The surface this binder covers on a DUF559 domain-containing protein from the Bacteroidota/Chlorobiota group is a patchwork of strands, loops and helices, where aromatic side chains lie among charged ones. The binder, a 78-residue helical miniprotein, meets it with helices 1 and 3.

Target: MVYKSRSTDDNLHLGANGKRFSDAKFMRKNPTETEKILWQALRNRQLKGYKFRRQHPLFHFIADFYCHEVKLVVEIDGDYHQDITQKEKDEGRTYELTKYDIKVIRFKNEEVLNNLNDVLTQITKFIKSIET

Starting binder: GDEDEEDLLEAIEDLESLIREEMRKSGKRVSARLWRRFYRLYRRYRRAIESGASRRRKARAFYRAYRALMRVLDAYNQ

Here is the predicted structure of the unmutated complex.
Amino acid sequence: MVYKSRSTDDNLHLGANGKRFSDAKFMRKNPTETEKILWQALRNRQLKGYKFRRQHPLFHFIADFYCHEVKLVVEIDGDYHQDITQKEKDEGRTYELTKYDIKVIRFKNEEVLNNLNDVLTQITKFIKSIET
Amino acid sequence: GDEDEEDLLEAIEDLESLIREEMRKSGKRVSARLWRRFYRLYRRYRRAIESGASRRRKARAFYRAYRALMRVLDAYNQ
């Protein structure tokens, strides 16, 4: 059979090693409303000419937004669940990325939804601090 | 879409750059064979994009290149 059995599952053919790639693909298909809002403001170099990318694979992680020019990850923290496991994952991700000189700035959904211009100003200030 | 495909190519290139910078800082090296395998698969992925290959073929080429790059990283971390 010439790959016909694989046609029933586009992302399964990658086996055990393809799980993270499949997860990135799914995230790109179903961005949250908050992610859409921030992306519309970051795309096409709209924020001071910096190139941001969305749902960007990094090592074993997928960053919500990434700007390689300044090695900056921008993350939107999801619901404000008091989930200790989610907090531990976020802290572990930040530590791992710091190891490679990648900075992370995080925003809550409400900040993006209600104070988008302030979020963009904070990102710009953070970038300036990296470049100084 | 096409924008998403450019993002995936850049993800591999960005990751390769990050790994190379770390290796230069540490002075630790990884076998040239692992790097050559990555670059061969990376070039196949670029050609799949440039030739307008099917979405499935591009996804497979991406995965193989990305996996080869992660093998370089894994060897570096041993």
């Amino acid at each position: 059979m010439v790959y016909k059995s694989r046609s029933t599952d586009d992302n399964l053919h990658l086996g055990a090693n393809g799980k993270r790639f499949s997860d990135a693909k799914f995230m790109r298909k179903n961005p949250t409303e908050t992610e859409k809002i921030l992306w519309q403001a970051l795309r096409n170099r709209q924020l001071k000419g910096y190139k941001f990318r969305r749902q960007h694979p990094l090592f074993h992680f997928i960053a919500d937004f990434y700007c390689h020019e300044v090695k900056l990850v921008v993350e939107i923290d999801g619901d404000y669940h008091q989930d200790i496991t989610q907090k531990e994952k976020d802290e572990g991700r930040t530590y791992e990325l710091t190891k490679y000189d990648i900075k992370v700035i995080r925003f809550k959904n409400e900040e993006v939804l209600n104070n988008l211009n302030d979020v963009l100003t904070q990102i710009t200030k953070f970038i300036k601090s990296i470049e100084t | 879409g096409d924008e998403d495909e450019e993002d995936l190519l850049e993800a591999i290139e960005d990751l390769e750059s990050l790994i190379r910078e770390e290796m230069r800082k540490s002075g630790k090296r990884v076998s040239a064979r692992l790097w050559r395998r990555f670059y061969r698969l990376y070039r196949r992925y670029r050609r799949a994009i440039e030739s307008g290959a099917s979405r499935r073929r591009k996804a497979r080429a991406f995965y193989r290149a990305y996996r080869a790059l992660m093998r370089v990283l894994d060897a570096y971390n041993q």

Every structure and binding effect described here is computed rather than measured. Each round is compared with the reference, the best design so far. Residues belong to the binder unless marked as the target's.

## Round 1: L18V

L18, on helix 1, rests against target F59, H68, K71 and I102. What happens when L18V shortens it?

Result: The mutation is predicted to be tolerated, and the start remains the reference. The binder shifts, with valine touching target F59 and Y100. D14 loses its hydrogen bond to target H56 while binder Y66 gains one to the backbone of target L58, so gains and losses may cancel.

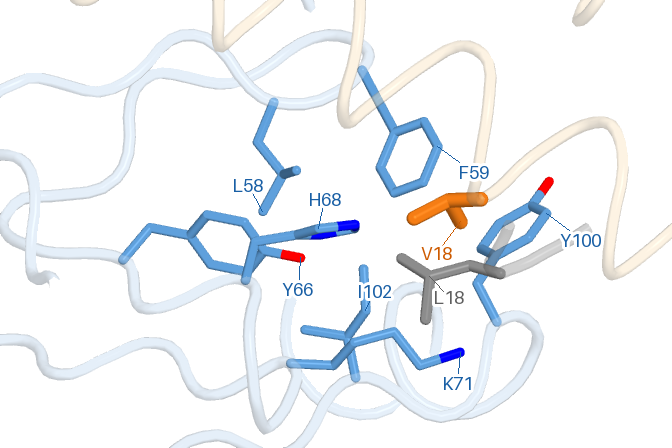
L18V near target F59, H68, K71 and Y100, with the old side chain in gray, the new one in orange and target residues in blue. Throughout, dashed lines are the polar contacts of just the one model drawn; the text counts only contacts that most of the models share.

## Round 2: D4Q and E10Y

On helix 1, D4 grazes target R28, and E10 forms salt bridges with target K51 and R53. How does the binder fare when D4Q and E10Y remove both charges?

Result: The pair is predicted to be severely damaging and is dropped. No reliable binding arrangement emerges. Losing the salt bridges is a plausible cause, though neither mutation is tested alone.

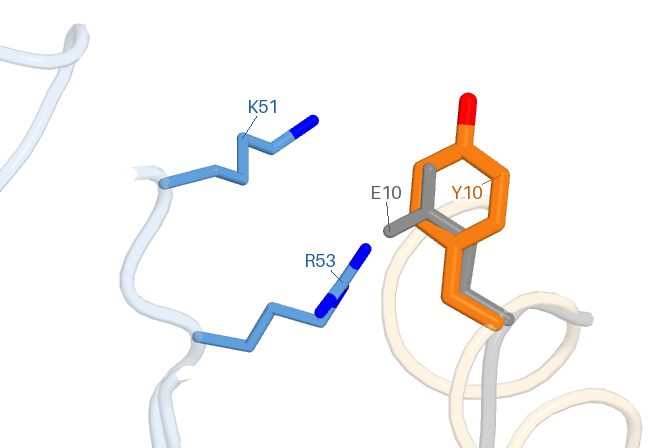
E10Y, laid onto the reference pose, beside target K51 and R53.

## Round 3: E3L and L8D

E3 lightly brushes target W39 and R43, while L8 sits on target P57. What if E3L and L8D swap acidic and hydrophobic character along helix 1?

Result: Predicted binding is about the same, so the reference stays. In a shifted pose, L3 leans on target R28 and D8 forms a salt bridge with it, perhaps compensating for the lost proline contact.

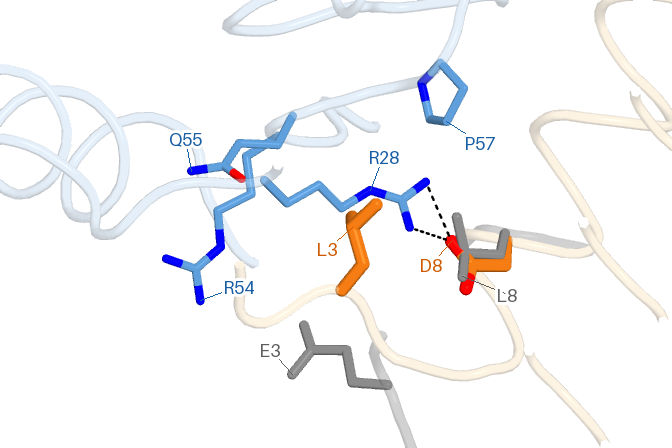
L8D and E3L near target R28 and P57, with the old binder laid onto the new pose.

## Round 4: R56S and Y66M

On helix 3, R56 has no lasting contact, while Y66 lies against target P57 and hydrogen-bonds to the backbone of target F59. What do R56S and Y66M do?

Result: This variant is predicted to bind more weakly and is set aside. Neither new residue holds a contact. The binder shifts, and L8, F62 and L73 lose packing, suggesting that the tyrosine helps seat both helices, although R56S could also contribute.

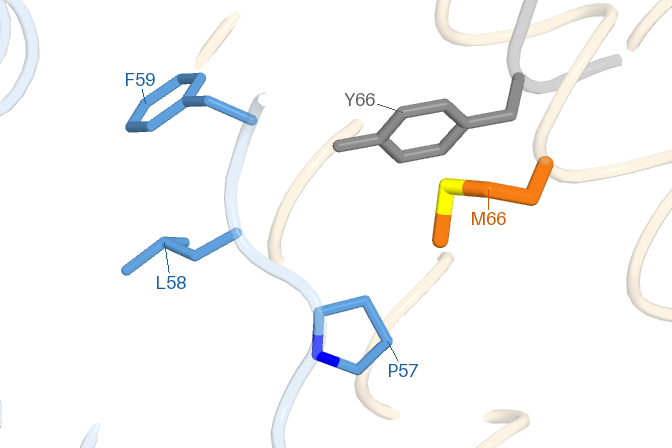
Y66M beside target P57, L58 and F59.

## Round 5: E5F and Y63I

E5, on helix 1, has no regular partner. Y63, on helix 3, touches target L14 and N17 and hydrogen-bonds to the former's backbone. How do the hydrophobic replacements E5F and Y63I compare?

Result: They are expected to help, and both enter the reference. The pose adjusts: F5 meets target M27, I63 contacts target D10, N11, L12 and D23, and L8 reaches target F26, while F62 leaves target F21. The new nonpolar packing may explain the gain, but the credit cannot be divided between the mutations.

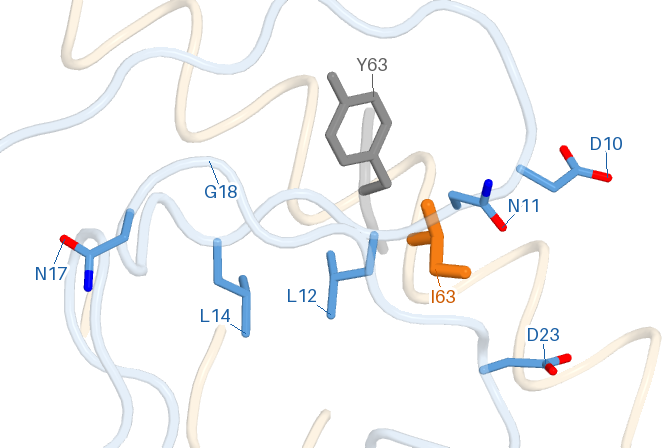
Y63I among target D10, N11, L12, L14, N17 and D23.

## Round 6: A11D and L18M

Along helix 1, A11 nestles against target H56 and P57, and L18 against target F59, H68 and K71. What follows from A11D and L18M?

Result: Binding is predicted to be far weaker, and neither mutation is kept. The binder cannot be placed with confidence. Forcing a charge into the alanine's snug site is the likelier problem, since burying aspartate strips away its water, but methionine may share the blame.

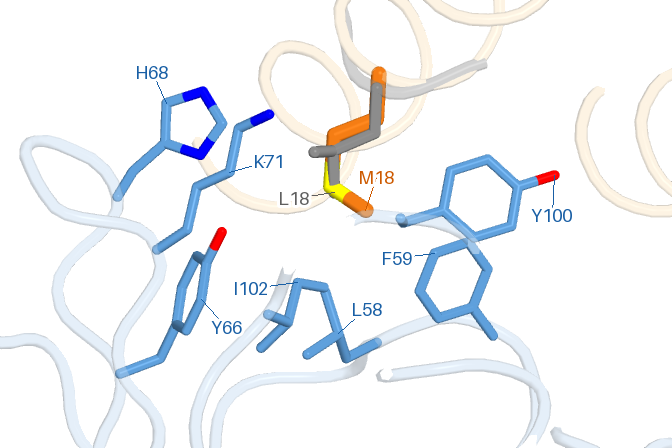
L18M, laid onto the reference pose, near target F59, H68 and K71.

## Round 7: S17Q and Y66L

S17, on helix 1, just reaches target H68. Binder Y66 now contacts target L12, L14 and P57, and still bonds to the backbone of target F59. What is the effect of S17Q with Y66L?

Result: The combination is expected to hurt badly, leaving the reference unchanged. Q17 gains a hydrogen bond to target H68, but L66 touches only target F21. Those contacts probably cannot replace the tyrosine's packing and backbone bond.

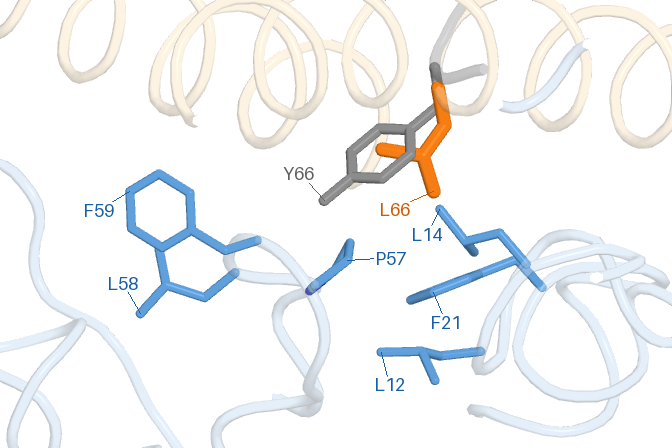
Y66L with target L12, L14, F21, P57 and F59.

## Round 8: G1D and L73F

G1, in the loop at the chain's start, has no steady partner, and L73, on helix 3, touches target F59. Do G1D and L73F make a difference?

Result: Both together are predicted to be tolerated, without displacing the reference. D1 stays unengaged, while F73 spreads across target F59, H60 and Y100. N77 loses a hydrogen bond to target K99, which may offset the broader packing.

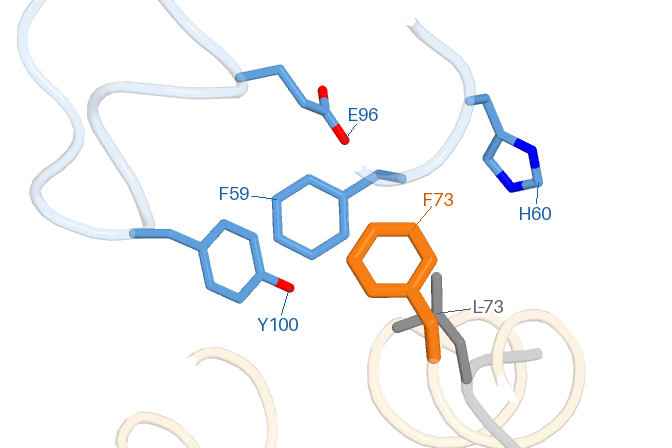
L73F beside target F59, H60 and Y100.

## Round 9: L8A and Y76F

L8 lies against target F26 and P57, while Y76, on helix 3, skims target K99 and Y100. What comes of trimming both with L8A and Y76F?

Result: The mutations are predicted to be damaging and are discarded. A8 keeps target F26 but loses target P57, and F76 only grazes target Y100. Alanine may be too short to cover the proline, and it offers no salt bridge in exchange as aspartate does. A cost from Y76F remains possible.

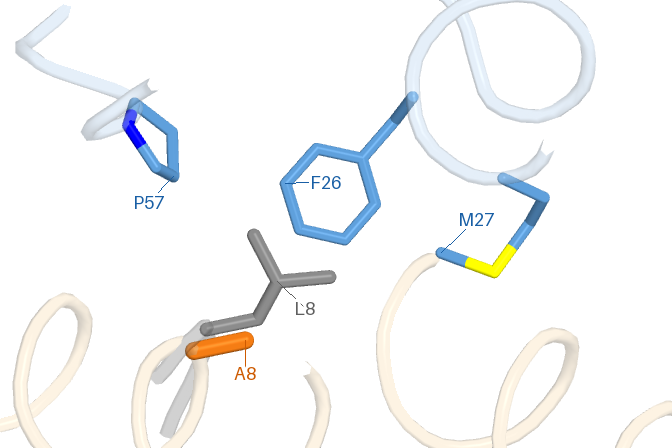
L8A near target F26, M27 and P57.

## Round 10: Y66F

Binder Y66 combines packing against target L12, L14 and P57 with a hydrogen bond to the backbone of target F59. What if Y66F removes just its hydroxyl?

Result: The variant is predicted to bind more weakly, so tyrosine stays. The bond disappears, and the ring trades its former neighbors for target F21. This lone mutation suggests that the hydroxyl holds the ring in place.

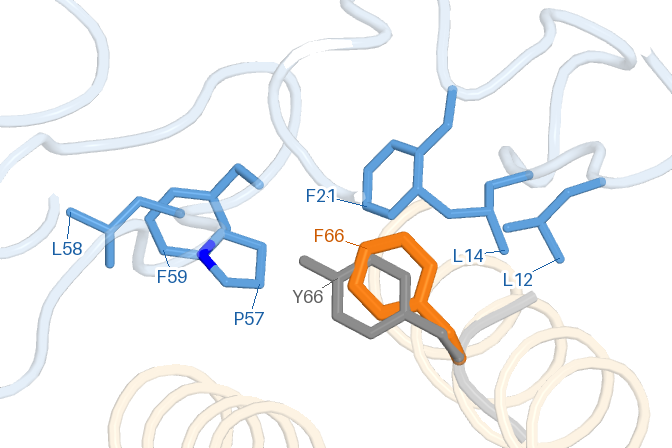
Y66F with target L12, L14, F21, P57 and F59.

## Round 11: F62M

F62, on helix 3, meets another aromatic ring, target F26. How does the more flexible side chain of F62M fare?

Result: It is expected to hurt and is not retained. M62 still touches target F26, but the pose moves and binder Y66 loses target L14. A rigid, flat ring may support this region better than methionine can.

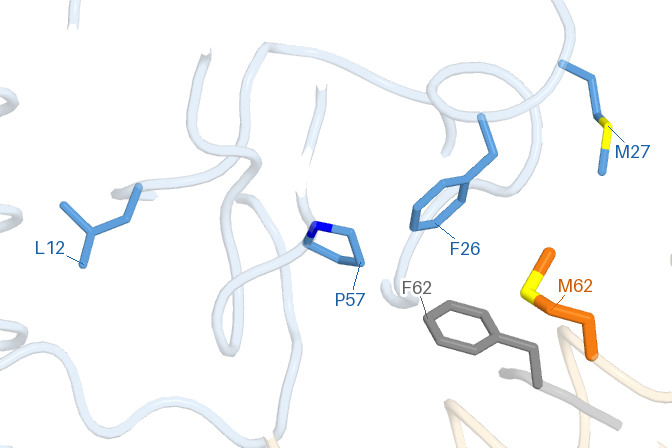
F62M near target L12, F26, M27 and P57.

## Round 12: L8F and I63K

L8 contacts target F26 and P57, and I63 contacts target D10, N11, L12 and D23. What happens when L8F adds bulk and I63K adds charge?

Result: Little change in binding is predicted, and the reference holds. F8 touches target M27 and P57, K63 finds no stable partner, and D4 settles against target R28. Either the isoleucine's contacts matter little, or gains on helix 1 mask their loss.

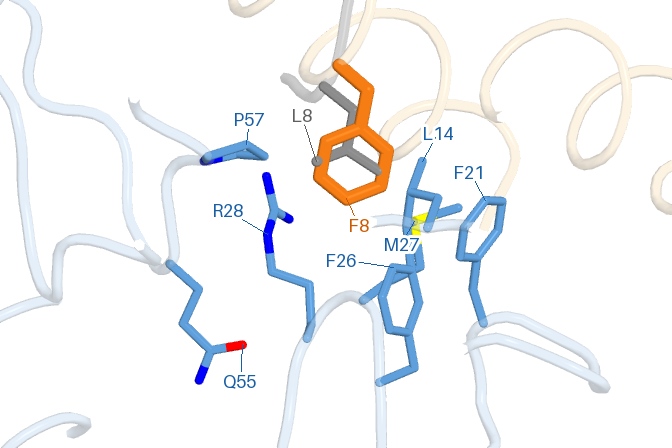
L8F among target F26, M27, R28 and P57.

## Round 13: Y66I

Y66I puts a branched hydrophobic residue where tyrosine touches target L12, L14 and P57 and bonds to target F59. How does the interface respond?

Result: The mutation is predicted to be damaging and is left behind. I66 scarcely reaches target F26, and L8 loses that same residue as the binder shifts. Isoleucine apparently lacks the reach this site needs, and its side chain cannot hydrogen-bond.

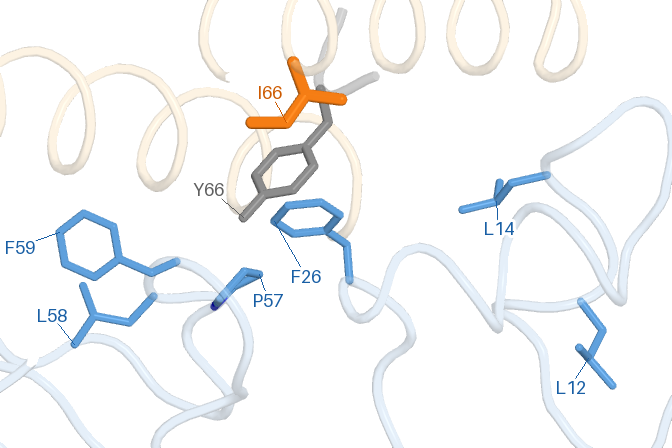
Y66I with target L12, L14, F26, P57 and F59.

## Round 14: D4E

In the reference, D4 makes no persistent contact from its place early in helix 1. What does D4E do by carrying the same charge one carbon farther out?

Result: This design is predicted to bind far more tightly and becomes the reference. E4 lies along target R28 and hydrogen-bonds to its backbone. As the pose shifts, binder Y66 exchanges target L14 for target F26, which L8 releases. The extra reach probably allows a bond that aspartate cannot sustain, and the reseating may contribute too.

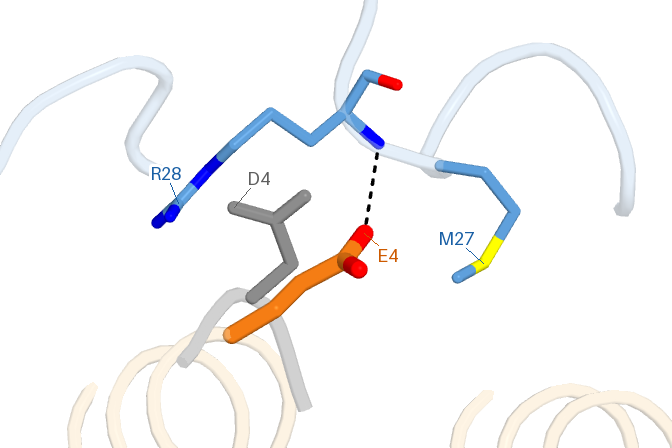
D4E beside target M27 and R28.

## Round 15: E10D and Y66M

E10 pairs with target K51 and R53. Binder Y66 now touches target F26, P57 and F59 and bonds to the backbones of target L58 and F59. Where do E10D and Y66M lead?

Result: The pair is predicted to be highly damaging and is rejected. The shorter D10 keeps its salt bridge to target R53 but loses target K51, and M66 merely brushes target P57. Both losses may count, and the second echoes every earlier replacement of this tyrosine.

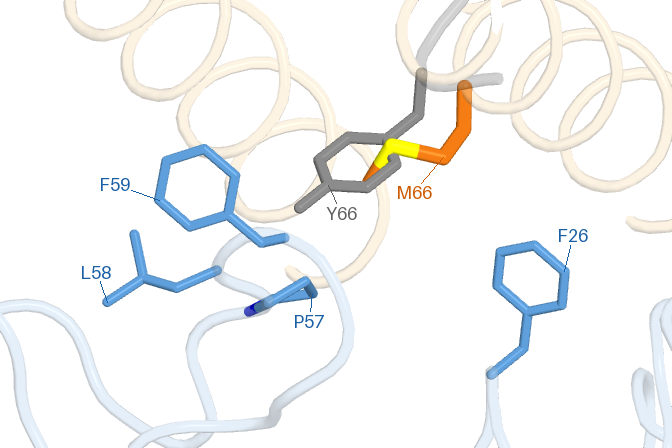
Y66M near target F26, P57, L58 and F59.

## Round 16: L15V and I63L

L15, on helix 1, rests on target F59, and I63 now sits against target D23 and F26. What about the conservative swaps L15V and I63L?

Result: They are predicted to be tolerated, with the reference unchanged. V15 contacts target L58 and F59, L63 contacts target F21, D23 and M27, and D74 gains a hydrogen bond to target H60. However, E4 and D7 both let go of target R28, so the shifted pose seems to trade one set of contacts for another.

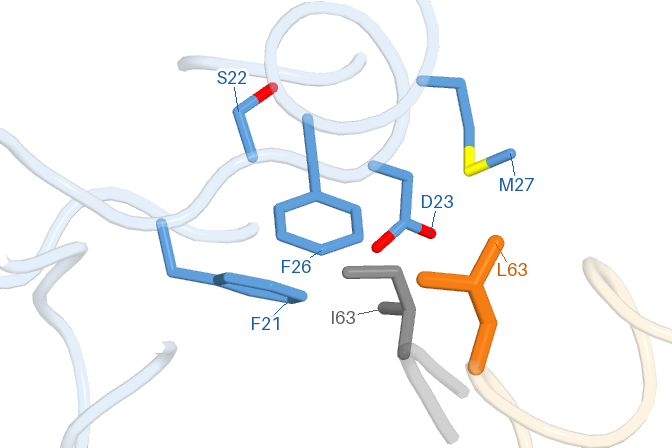
I63L among target F21, D23, F26 and M27.

## What this target wants

The best design comes from round 14. It carries D4E, E5F and Y63I, and is predicted to bind far more tightly than the start, with a confidently modelled interface.

Final binder: GDEEFEDLLEAIEDLESLIREEMRKSGKRVSARLWRRFYRLYRRYRRAIESGASRRRKARAFIRAYRALMRVLDAYNQ

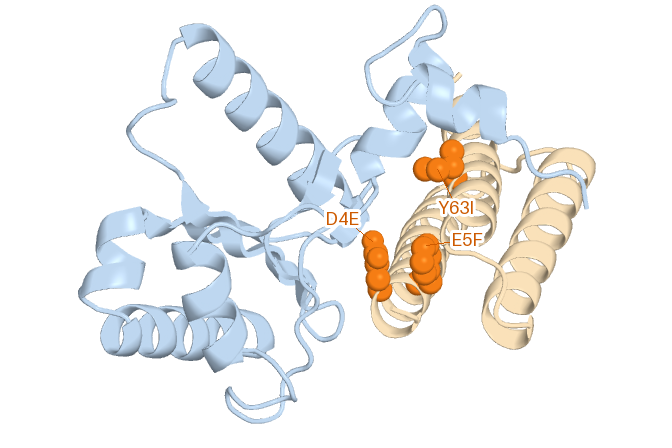
The final complex, with the target in pale blue, the binder in pale orange and the side chains changed by D4E, E5F and Y63I as orange spheres.

The predictions favor a hydrophobic core over target F26, P57 and F59. At its center is binder Y66, whose ring covers these residues while it hydrogen-bonds to the target backbone. Around it, they favor an aromatic ring at position 62 and probably a small, uncharged residue at 11. Positions 15, 18 and 73 surround target F59 and accept some other hydrophobic shapes. Positions 8 and 63 allow more variety, at least in the pairs tried, and F5 with I63 is favored as a combination.

Along helix 1, the predictions favor acids long enough to reach their partners: glutamate at 4 for target R28, and probably glutamate at 10 for target K51 and R53. They argue against replacing binder Y66, even with phenylalanine, and against methionine at 62. Less certainly, because the evidence comes from paired mutations, they also discourage shortening or neutralizing E10, placing a charge at 11 and cutting L8 back to alanine.